The target is an alkaline-shock protein from Clostridia.

Target sequence: MENNNNLGQVKISNDVIVTIAGLAALEVEGVETITSLTDKLLKNNGVKIQIEDGKVTLDVVITVEYGMSIPDVSSKVQENVKNTVETMTGLEVSQVNIQVQEISFKKEREEKELAKQAKKEEAKLAKQAKKEEARQTTK

Starting minibinder sequence: SAAMNRLGILKLFMRRIARGNEVTGTIHDDGTVTATVTLKPDGPDNDEIIDDLKIVAELFFLTYTPDPDDPNIIRLSLKREDYPKFLENLGSLN

Co-folded model of the target and the binder:
């Protein structure tokens, strides 16, 4: 980083490391994601950092979507957060501690509602097709 | 490399905004890094994603460049000299 390597260095603050860790956690399938830009830009991501002896410990709080294996999701979060933070900051991450605070049913409810609407529309189209077939047929 | 780190962080952030659409990266000779978002045609969220990319570009000092031939391709570029401001604002999200 820098225009000629003879100038100062850009430090990556603890706040940036925390943000990177939070983004990495949210990439894992089964961790609840937020789609609103306002929420993305204003919401705490539930990550705390501690650095001792040059090693990073991260405490990550997540919400897991209903139906996902908590141990599997947690292990994938640990792996992705460690790999991402080490790659992007050069720091050694010694621990990533996962706390599953909640289980979310929001995605399941939304999928059920969409499936109901799709089934309702399919039935409506089938009725319309049957009506037109009957109209064209006198026998 | 320092450019690879800048691109990595940019791509990580852009993947969050792109909602599962493809994000690829380019490192330019002048140190500028570009994340390219490729939207699926007919994606139900595409208009909202485009609006979000425009807002994020302004807030995070990125140059927003839509592809002149494909409306589903959008490039977000971060100049080397803007990286400190980009990081400062990224850190404010925690």
């Amino acid at each position: 980083m820098e225009n000629n390597n003879n100038l100062g260095q850009v430090k990556i603050s603890n706040d940036v490391i925390v943000t990177i860790a939070g983004l990495a956690a949210l990439e894992v399938e089964g961790v609840e994601t937020i789609t609103s830009l306002t929420d993305k830009l204003l919401k705490n991501n539930g990550v705390k950092i501690q650095i001792e002896d040059g090693k990073v410990t991260l405490d990550v709080v997540i919400t897991v979507e209903y139906g996902m294996s908590i141990p599997d999701v947690s292990s994938k979060v640990q792996e992705n957060v460690k790999n991402t933070v080490e790659t992007m900051t050069g720091l050694e991450v010694s621990q990533v501690n996962i706390q599953v605070q909640e289980i979310s049913f929001k995605k399941e409810r939304e999928e059920k509602e969409l499936a109901k609407q799709a089934k309702k529309e399919e039935a409506k189209l089938a009725k319309q097709a049957k009506k037109e077939e009957a109209r064209q047929t006198t026998k | 490399s320092a450019a690879m780190n800048r691109l990595g962080i940019l791509k990580l952030f852009m993947r969050r905004i792109a909602r599962g659409n493809e994000v690829t990266g380019t490192i330019h000779d002048d140190g500028t890094v570009t994340a390219t978002v490729t939207l699926k045609p007919d994606g139900p969220d595409n208009d909202e994603i485009i609006d979000d990319l425009k807002i994020v570009a302004e807030l995070f000092f990125l140059t927003y460049t839509p592809d002149p031939d494909d409306p589903n391709i959008i490039r977000l570029s971060l100049k080397r000299e803007d990286y400190p401001k980009f990081l400062e604002n990224l850190g404010s999200l925690n």

Every structure and outcome here comes from computation, and none is measured in an experiment.

## Round 1: R19G

Does binding survive the binder mutation R19G intact?

Prediction: Yes, and it improves. Binder R19 sits in a loop, with its positive charge close to that of target K40. Glycine has no side chain and makes no steady target contact, so the gain probably comes from relieving repulsion. R19G is carried forward into the template, the best design so far, on which each new mutation is made.

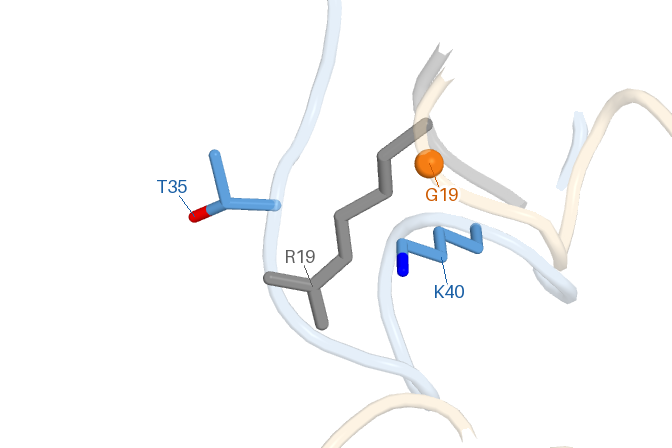
R19G with target T35 and K40; close-ups show the old side chain in gray, the new in orange and target residues in blue. In every panel, a dashed line is a polar contact in that particular model; the text counts only contacts that most of the models share.

## Round 2: Y83F

Is Y83F bad news for binding?

Prediction: No, it's neutral news. Y83, in binder helix 3, rests against target V10. Phenylalanine keeps the ring, drops the hydroxyl and meets target L7 instead. One hydrophobic contact seems to stand in for another, and the template keeps Y83.

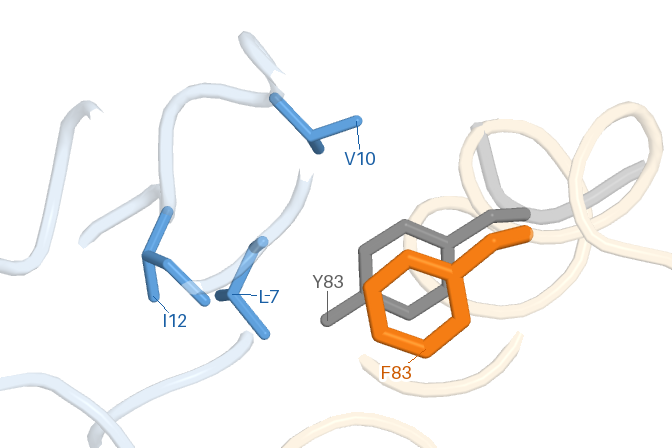
Y83F with target L7, V10 and I12.

## Round 3: L93F

In brief, what's the effect of L93F on binding?

Prediction: Strongly negative. In the template, L93 of helix 3 lies against target L41 and shares a backbone-to-backbone hydrogen bond with target K43. Phenylalanine still reaches L41, but the hydrogen bond is gone. The bulkier ring may keep the two backbones from settling together. L93 stays.

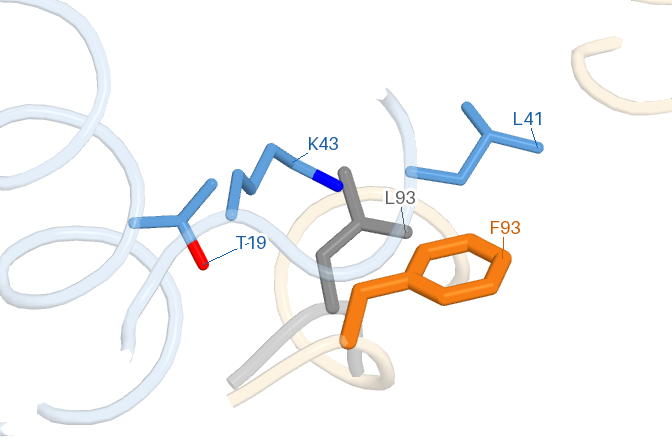
L93F with target T19, L41 and K43.

## Round 4: D52A

Say the binder carries D52A. Gain, loss, or no real change in binding?

Prediction: Loss. D52, in binder helix 2, touches target L37 and forms a salt bridge with target K40. Alanine keeps the first contact but has no charge for the second. Binder I55 also loses target L37, and binder L93 loses target L41. The cost plausibly reflects giving up the bridge and this packing with nothing in return. D52 stays.

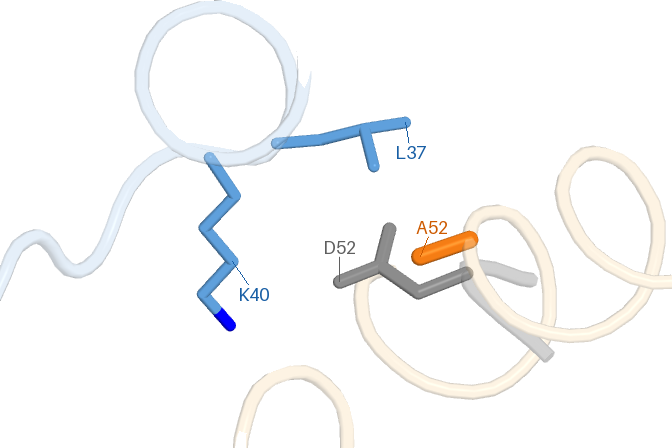
D52A with target L37 and K40.

## Round 5: R80E

Does the R80E variant show enhanced affinity over the template?

Prediction: No, comparable. R80, in binder helix 3, only grazes target N4, N5 and L7, and glutamate finds no lasting partner. The position appears too peripheral for a charge reversal to matter, and the template is unchanged.

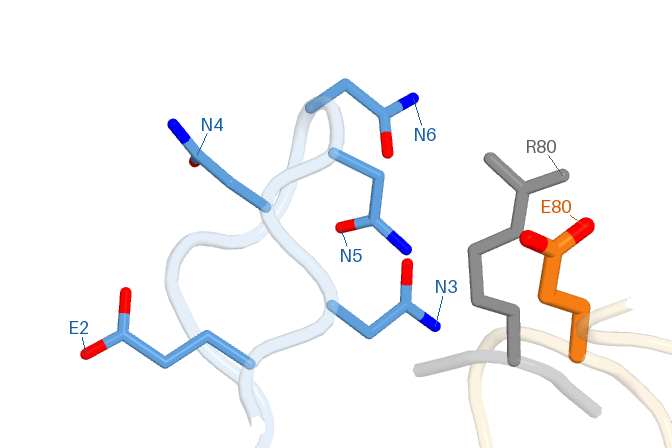
R80E with target E2, N3, N4, N5 and N6.

## Round 6: L12Y

What's the verdict on L12Y: a help, a hindrance, or neither for binding?

Prediction: A major hindrance. L12, in binder helix 1, nestles among target I20, L23, E27 and M88. With tyrosine, the binder cannot be confidently placed on the target, so there are no new contacts to interpret. A likely reason is that this mostly hydrophobic pocket fits leucine but cannot take a larger ring with a polar tip. L12 stays.

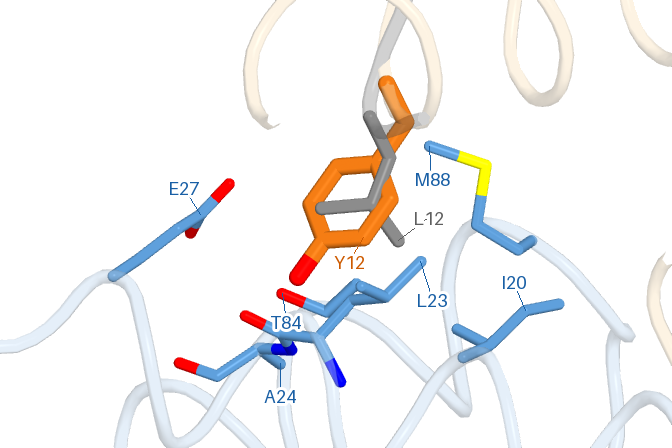
L12Y with target I20, L23, A24, E27, T84 and M88.

## Round 7: L87Y

Does binding survive L87Y intact?

Prediction: No, it weakens greatly. L87, in binder helix 3, makes a hydrophobic contact with target V16. The tyrosine variant has no reliable bound arrangement, which leaves the cause uncertain. Its ring and hydroxyl may crowd a spot where the two helices approach closely. The template keeps L87.

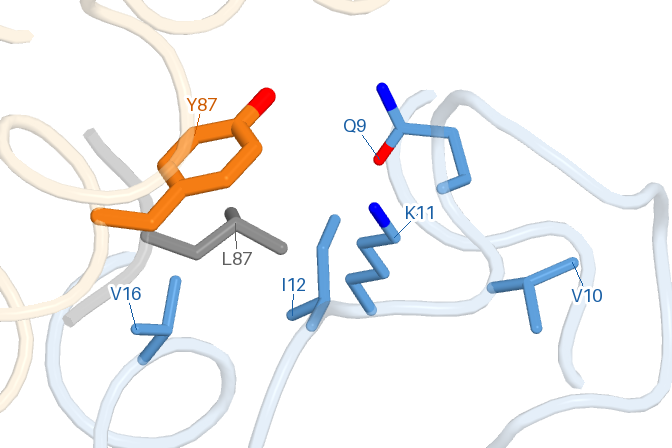
L87Y with target Q9, V10, K11, I12 and V16.

## Round 8: D52N

Frankly, is D52N bad news for binding?

Prediction: Yes, binding suffers. Asparagine is about the size of aspartate and still touches target L37, but being neutral it loses the salt bridge to target K40. Binder R16 also slips off that lysine. Together with D52A, this suggests that a small side chain here needs the charge to do its job in this template. D52 remains.

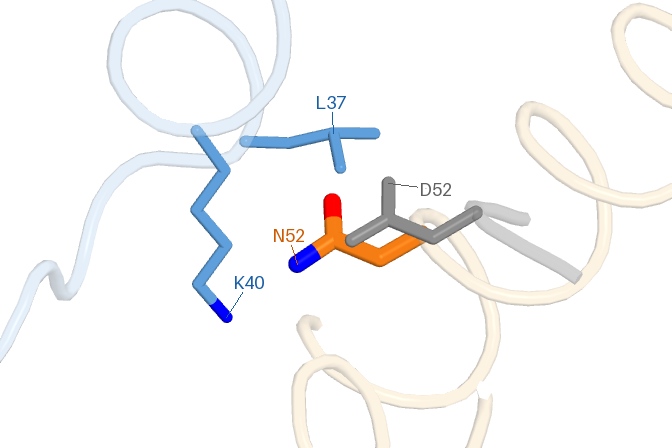
D52N with target L37 and K40.

## Round 9: N5R

What's the effect of the binder mutation N5R on binding?

Prediction: Positive. Binder N5, in helix 1, only brushes target T87 and M88, whereas arginine settles against M88. Its longer side chain probably supplies the reach to cover more of a methionine already contacted by binder L12. N5R joins R19G in the template.

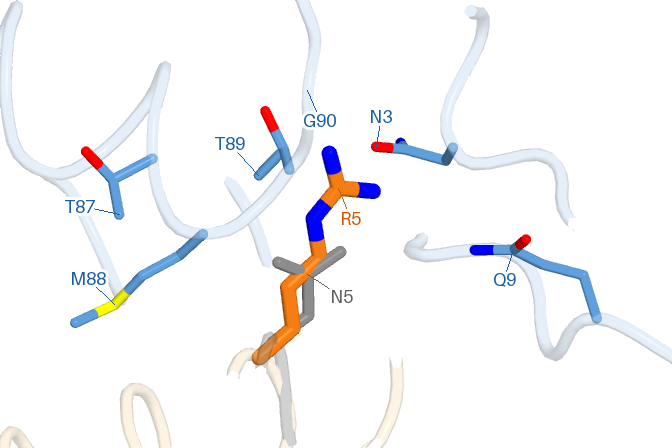
N5R with target N3, Q9, T87, M88, T89 and G90.

## Round 10: E48R

Say E48R goes into the binder. Gain, loss, or no real change in binding?

Prediction: Loss. E48, in binder helix 2, has only a glancing contact with target T35. Arginine hydrogen-bonds to that residue's backbone but also brings a positive charge close to target K40. Further hydrogen bonds appear from binder R5 to the backbone of target M88, and from binder N94 to target D15. Repulsion seems to outweigh these additions, in keeping with R19G. E48 stays.

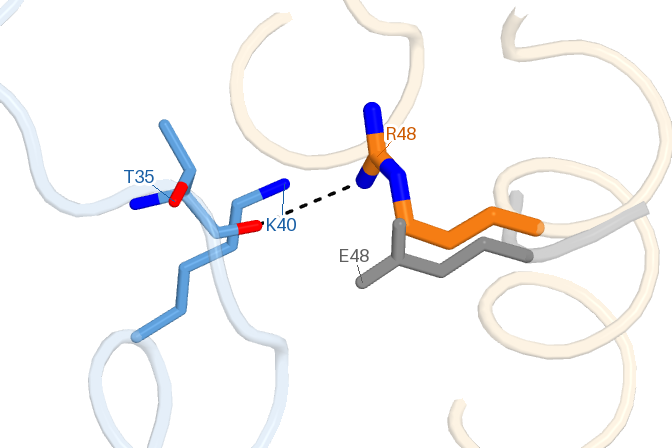
E48R with target T35 and K40.

## Round 11: R16Y

Does the R16Y variant show enhanced affinity over the template?

Prediction: Yes, greatly enhanced. R16, in binder helix 1, lies across target L23, L26 and K40. Tyrosine keeps all three contacts and adds hydrogen bonds, from its own backbone to target K40 and from its side chain to that lysine's backbone. The backbone of binder I17 now bonds to the lysine too. The neutral ring probably suits the leucines while letting the lysine approach without meeting a like charge. R16Y enters the template.

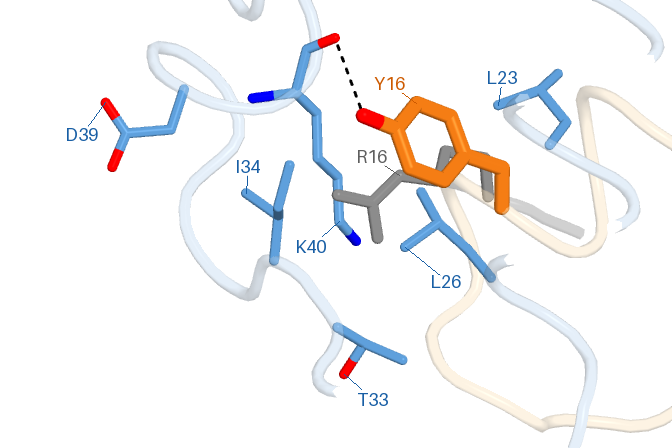
R16Y with target L23, L26, T33, I34, D39 and K40.

## Round 12: G8M

Is G8M a help, a hindrance, or neither for binding the target?

Prediction: Neither, really. G8, in binder helix 1, scarcely reaches target M88, while methionine lies against both T87 and M88 of the target. The contacts do not explain why this extra packing brings no clear benefit. The template keeps G8.

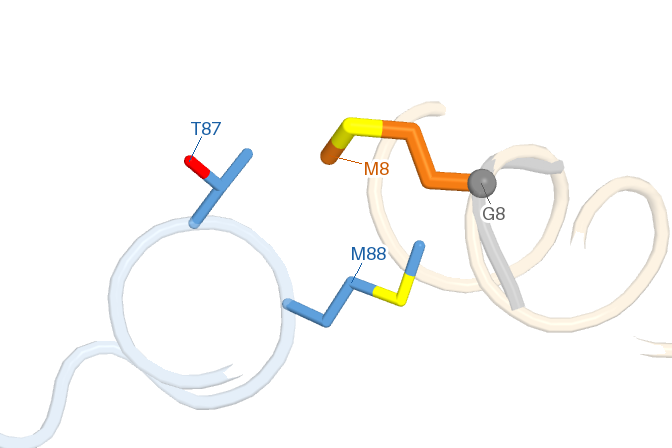
G8M with target T87 and M88.

## Round 13: K40D

Does binding survive the binder mutation K40D intact?

Prediction: Yes, intact. This is the binder's own K40, a loop residue distinct from the target lysine of the same number. Neither lysine nor aspartate here keeps in touch with the target, which probably explains the indifference to charge. The mutation is not carried forward.

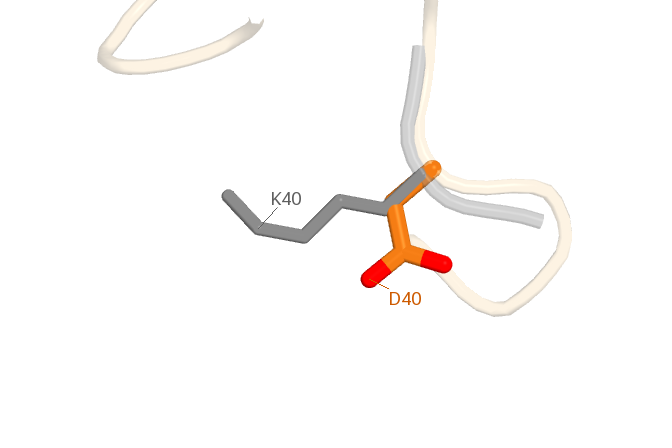
Binder K40D, with no target residue close enough to be drawn.

## Round 14: D52W

Is D52W bad news for binding?

Prediction: No, it's neutral news. In the current template, binder D52 touches target L37 but no longer forms the salt bridge with target K40. Tryptophan spreads over target L37, T38 and L41, while binder F13 gains contact with target L41 and binder E48 with target L37. In exchange, binder I17 loses its hydrogen bond to target K40, and binder I55 parts from target L37.

These changes may cancel out. Unlike alanine and asparagine earlier, tryptophan adds packing and has no salt bridge to break, and either difference could explain why it is tolerated. D52 stays.

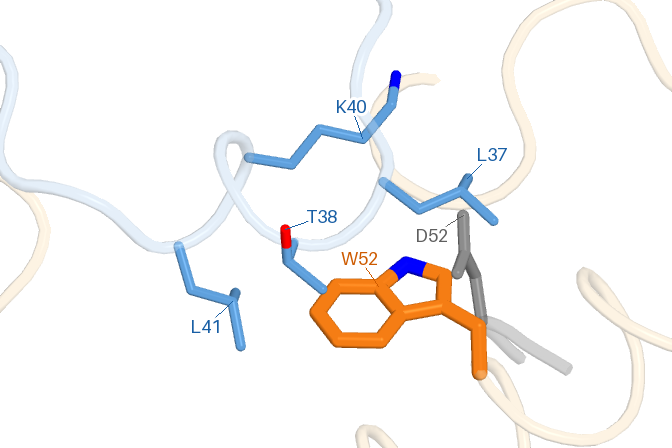
D52W with target L37, T38, K40 and L41.

## Round 15: K85L

What's the effect of K85L on binding?

Prediction: Neutral. Position 85 is in binder helix 3, but neither lysine nor leucine there steadily engages the target. A hydrogen bond appears between binder N94 and target D15, without a clear overall gain. The new hydrophobic side chain apparently has no target surface to cover, and K85 stays.

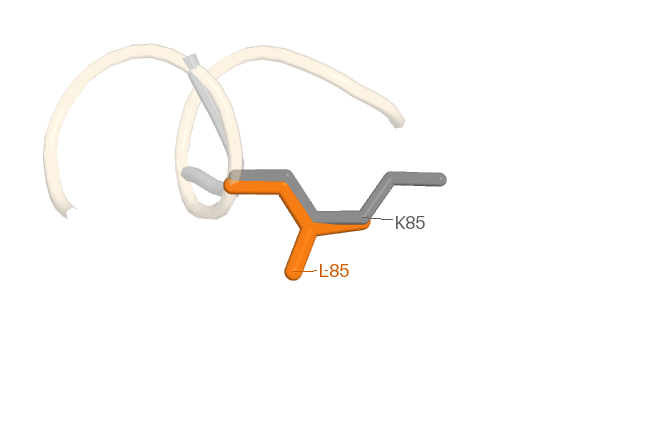
K85L, with no target residue close enough to be drawn.

## Round 16: L90E

Say the binder carries L90E. Gain, loss, or no real change in binding?

Prediction: A large loss. L90, in binder helix 3, rests on target T19 and hydrogen-bonds to it through the binder backbone. With glutamate, the binder docks differently, and E90 merely skims target T89 and L91. Burying a charge where leucine sits is probably costly enough to upset the original arrangement. L90 stays.

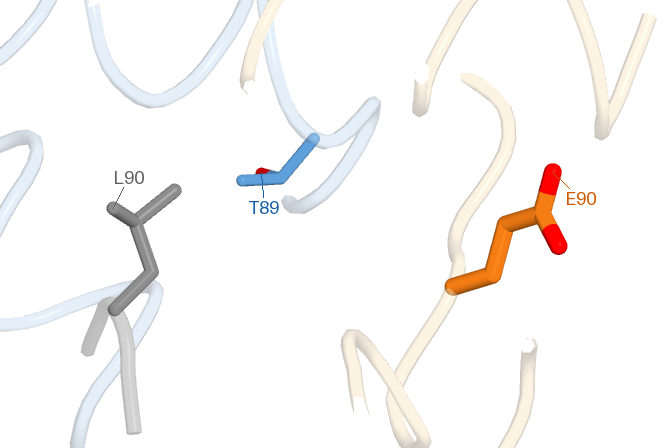
L90E with target T89, the old binder superimposed on the new pose.

## The resulting design

The best design carries N5R, R16Y and R19G. It is predicted to bind far better than the start, with a confidently modelled interface.

Final sequence: SAAMRRLGILKLFMRYIAGGNEVTGTIHDDGTVTATVTLKPDGPDNDEIIDDLKIVAELFFLTYTPDPDDPNIIRLSLKREDYPKFLENLGSLN

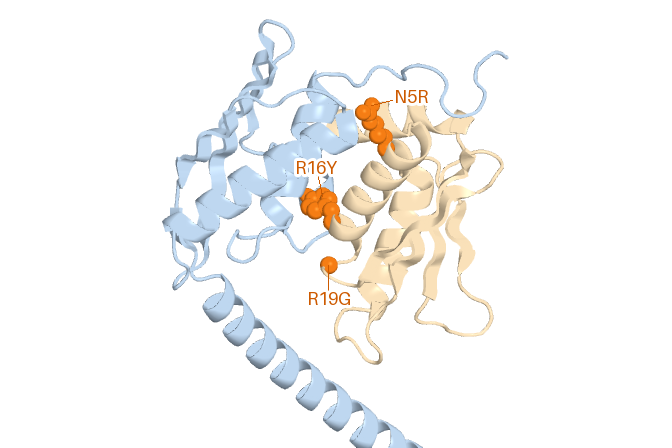
The whole final complex, with the target in pale blue, the binder in pale orange and side chains that differ from the start as orange spheres.

## What does this target want from a binder?

The predictions favor closely fitted hydrophobic contacts, with leucine at four binder positions: 12 against target I20, L23 and M88, 87 against target V10 and V16, 90 against target T19, and 93 against target T19 and L41. Binder I9, I55, F60 and Y83 extend the packing, and binder R15 pairs with target E27, though of these only Y83 is varied here. At binder position 5, a long side chain that reaches target M88 is favored.

Around target K40, the predictions favor less positive charge, with tyrosine at binder position 16 for packing and hydrogen bonds, and glycine at 19. At binder position 52, aspartate beats small neutral residues while its salt bridge is present, and tryptophan is tolerated in a template without that bridge.

They argue against arginine at binder positions 16, 19 and 48, tyrosine at 12 or 87, phenylalanine at 93 and glutamate at 90. Little is expected from mutations at 40, 80 or 85, where the binder hardly meets the target.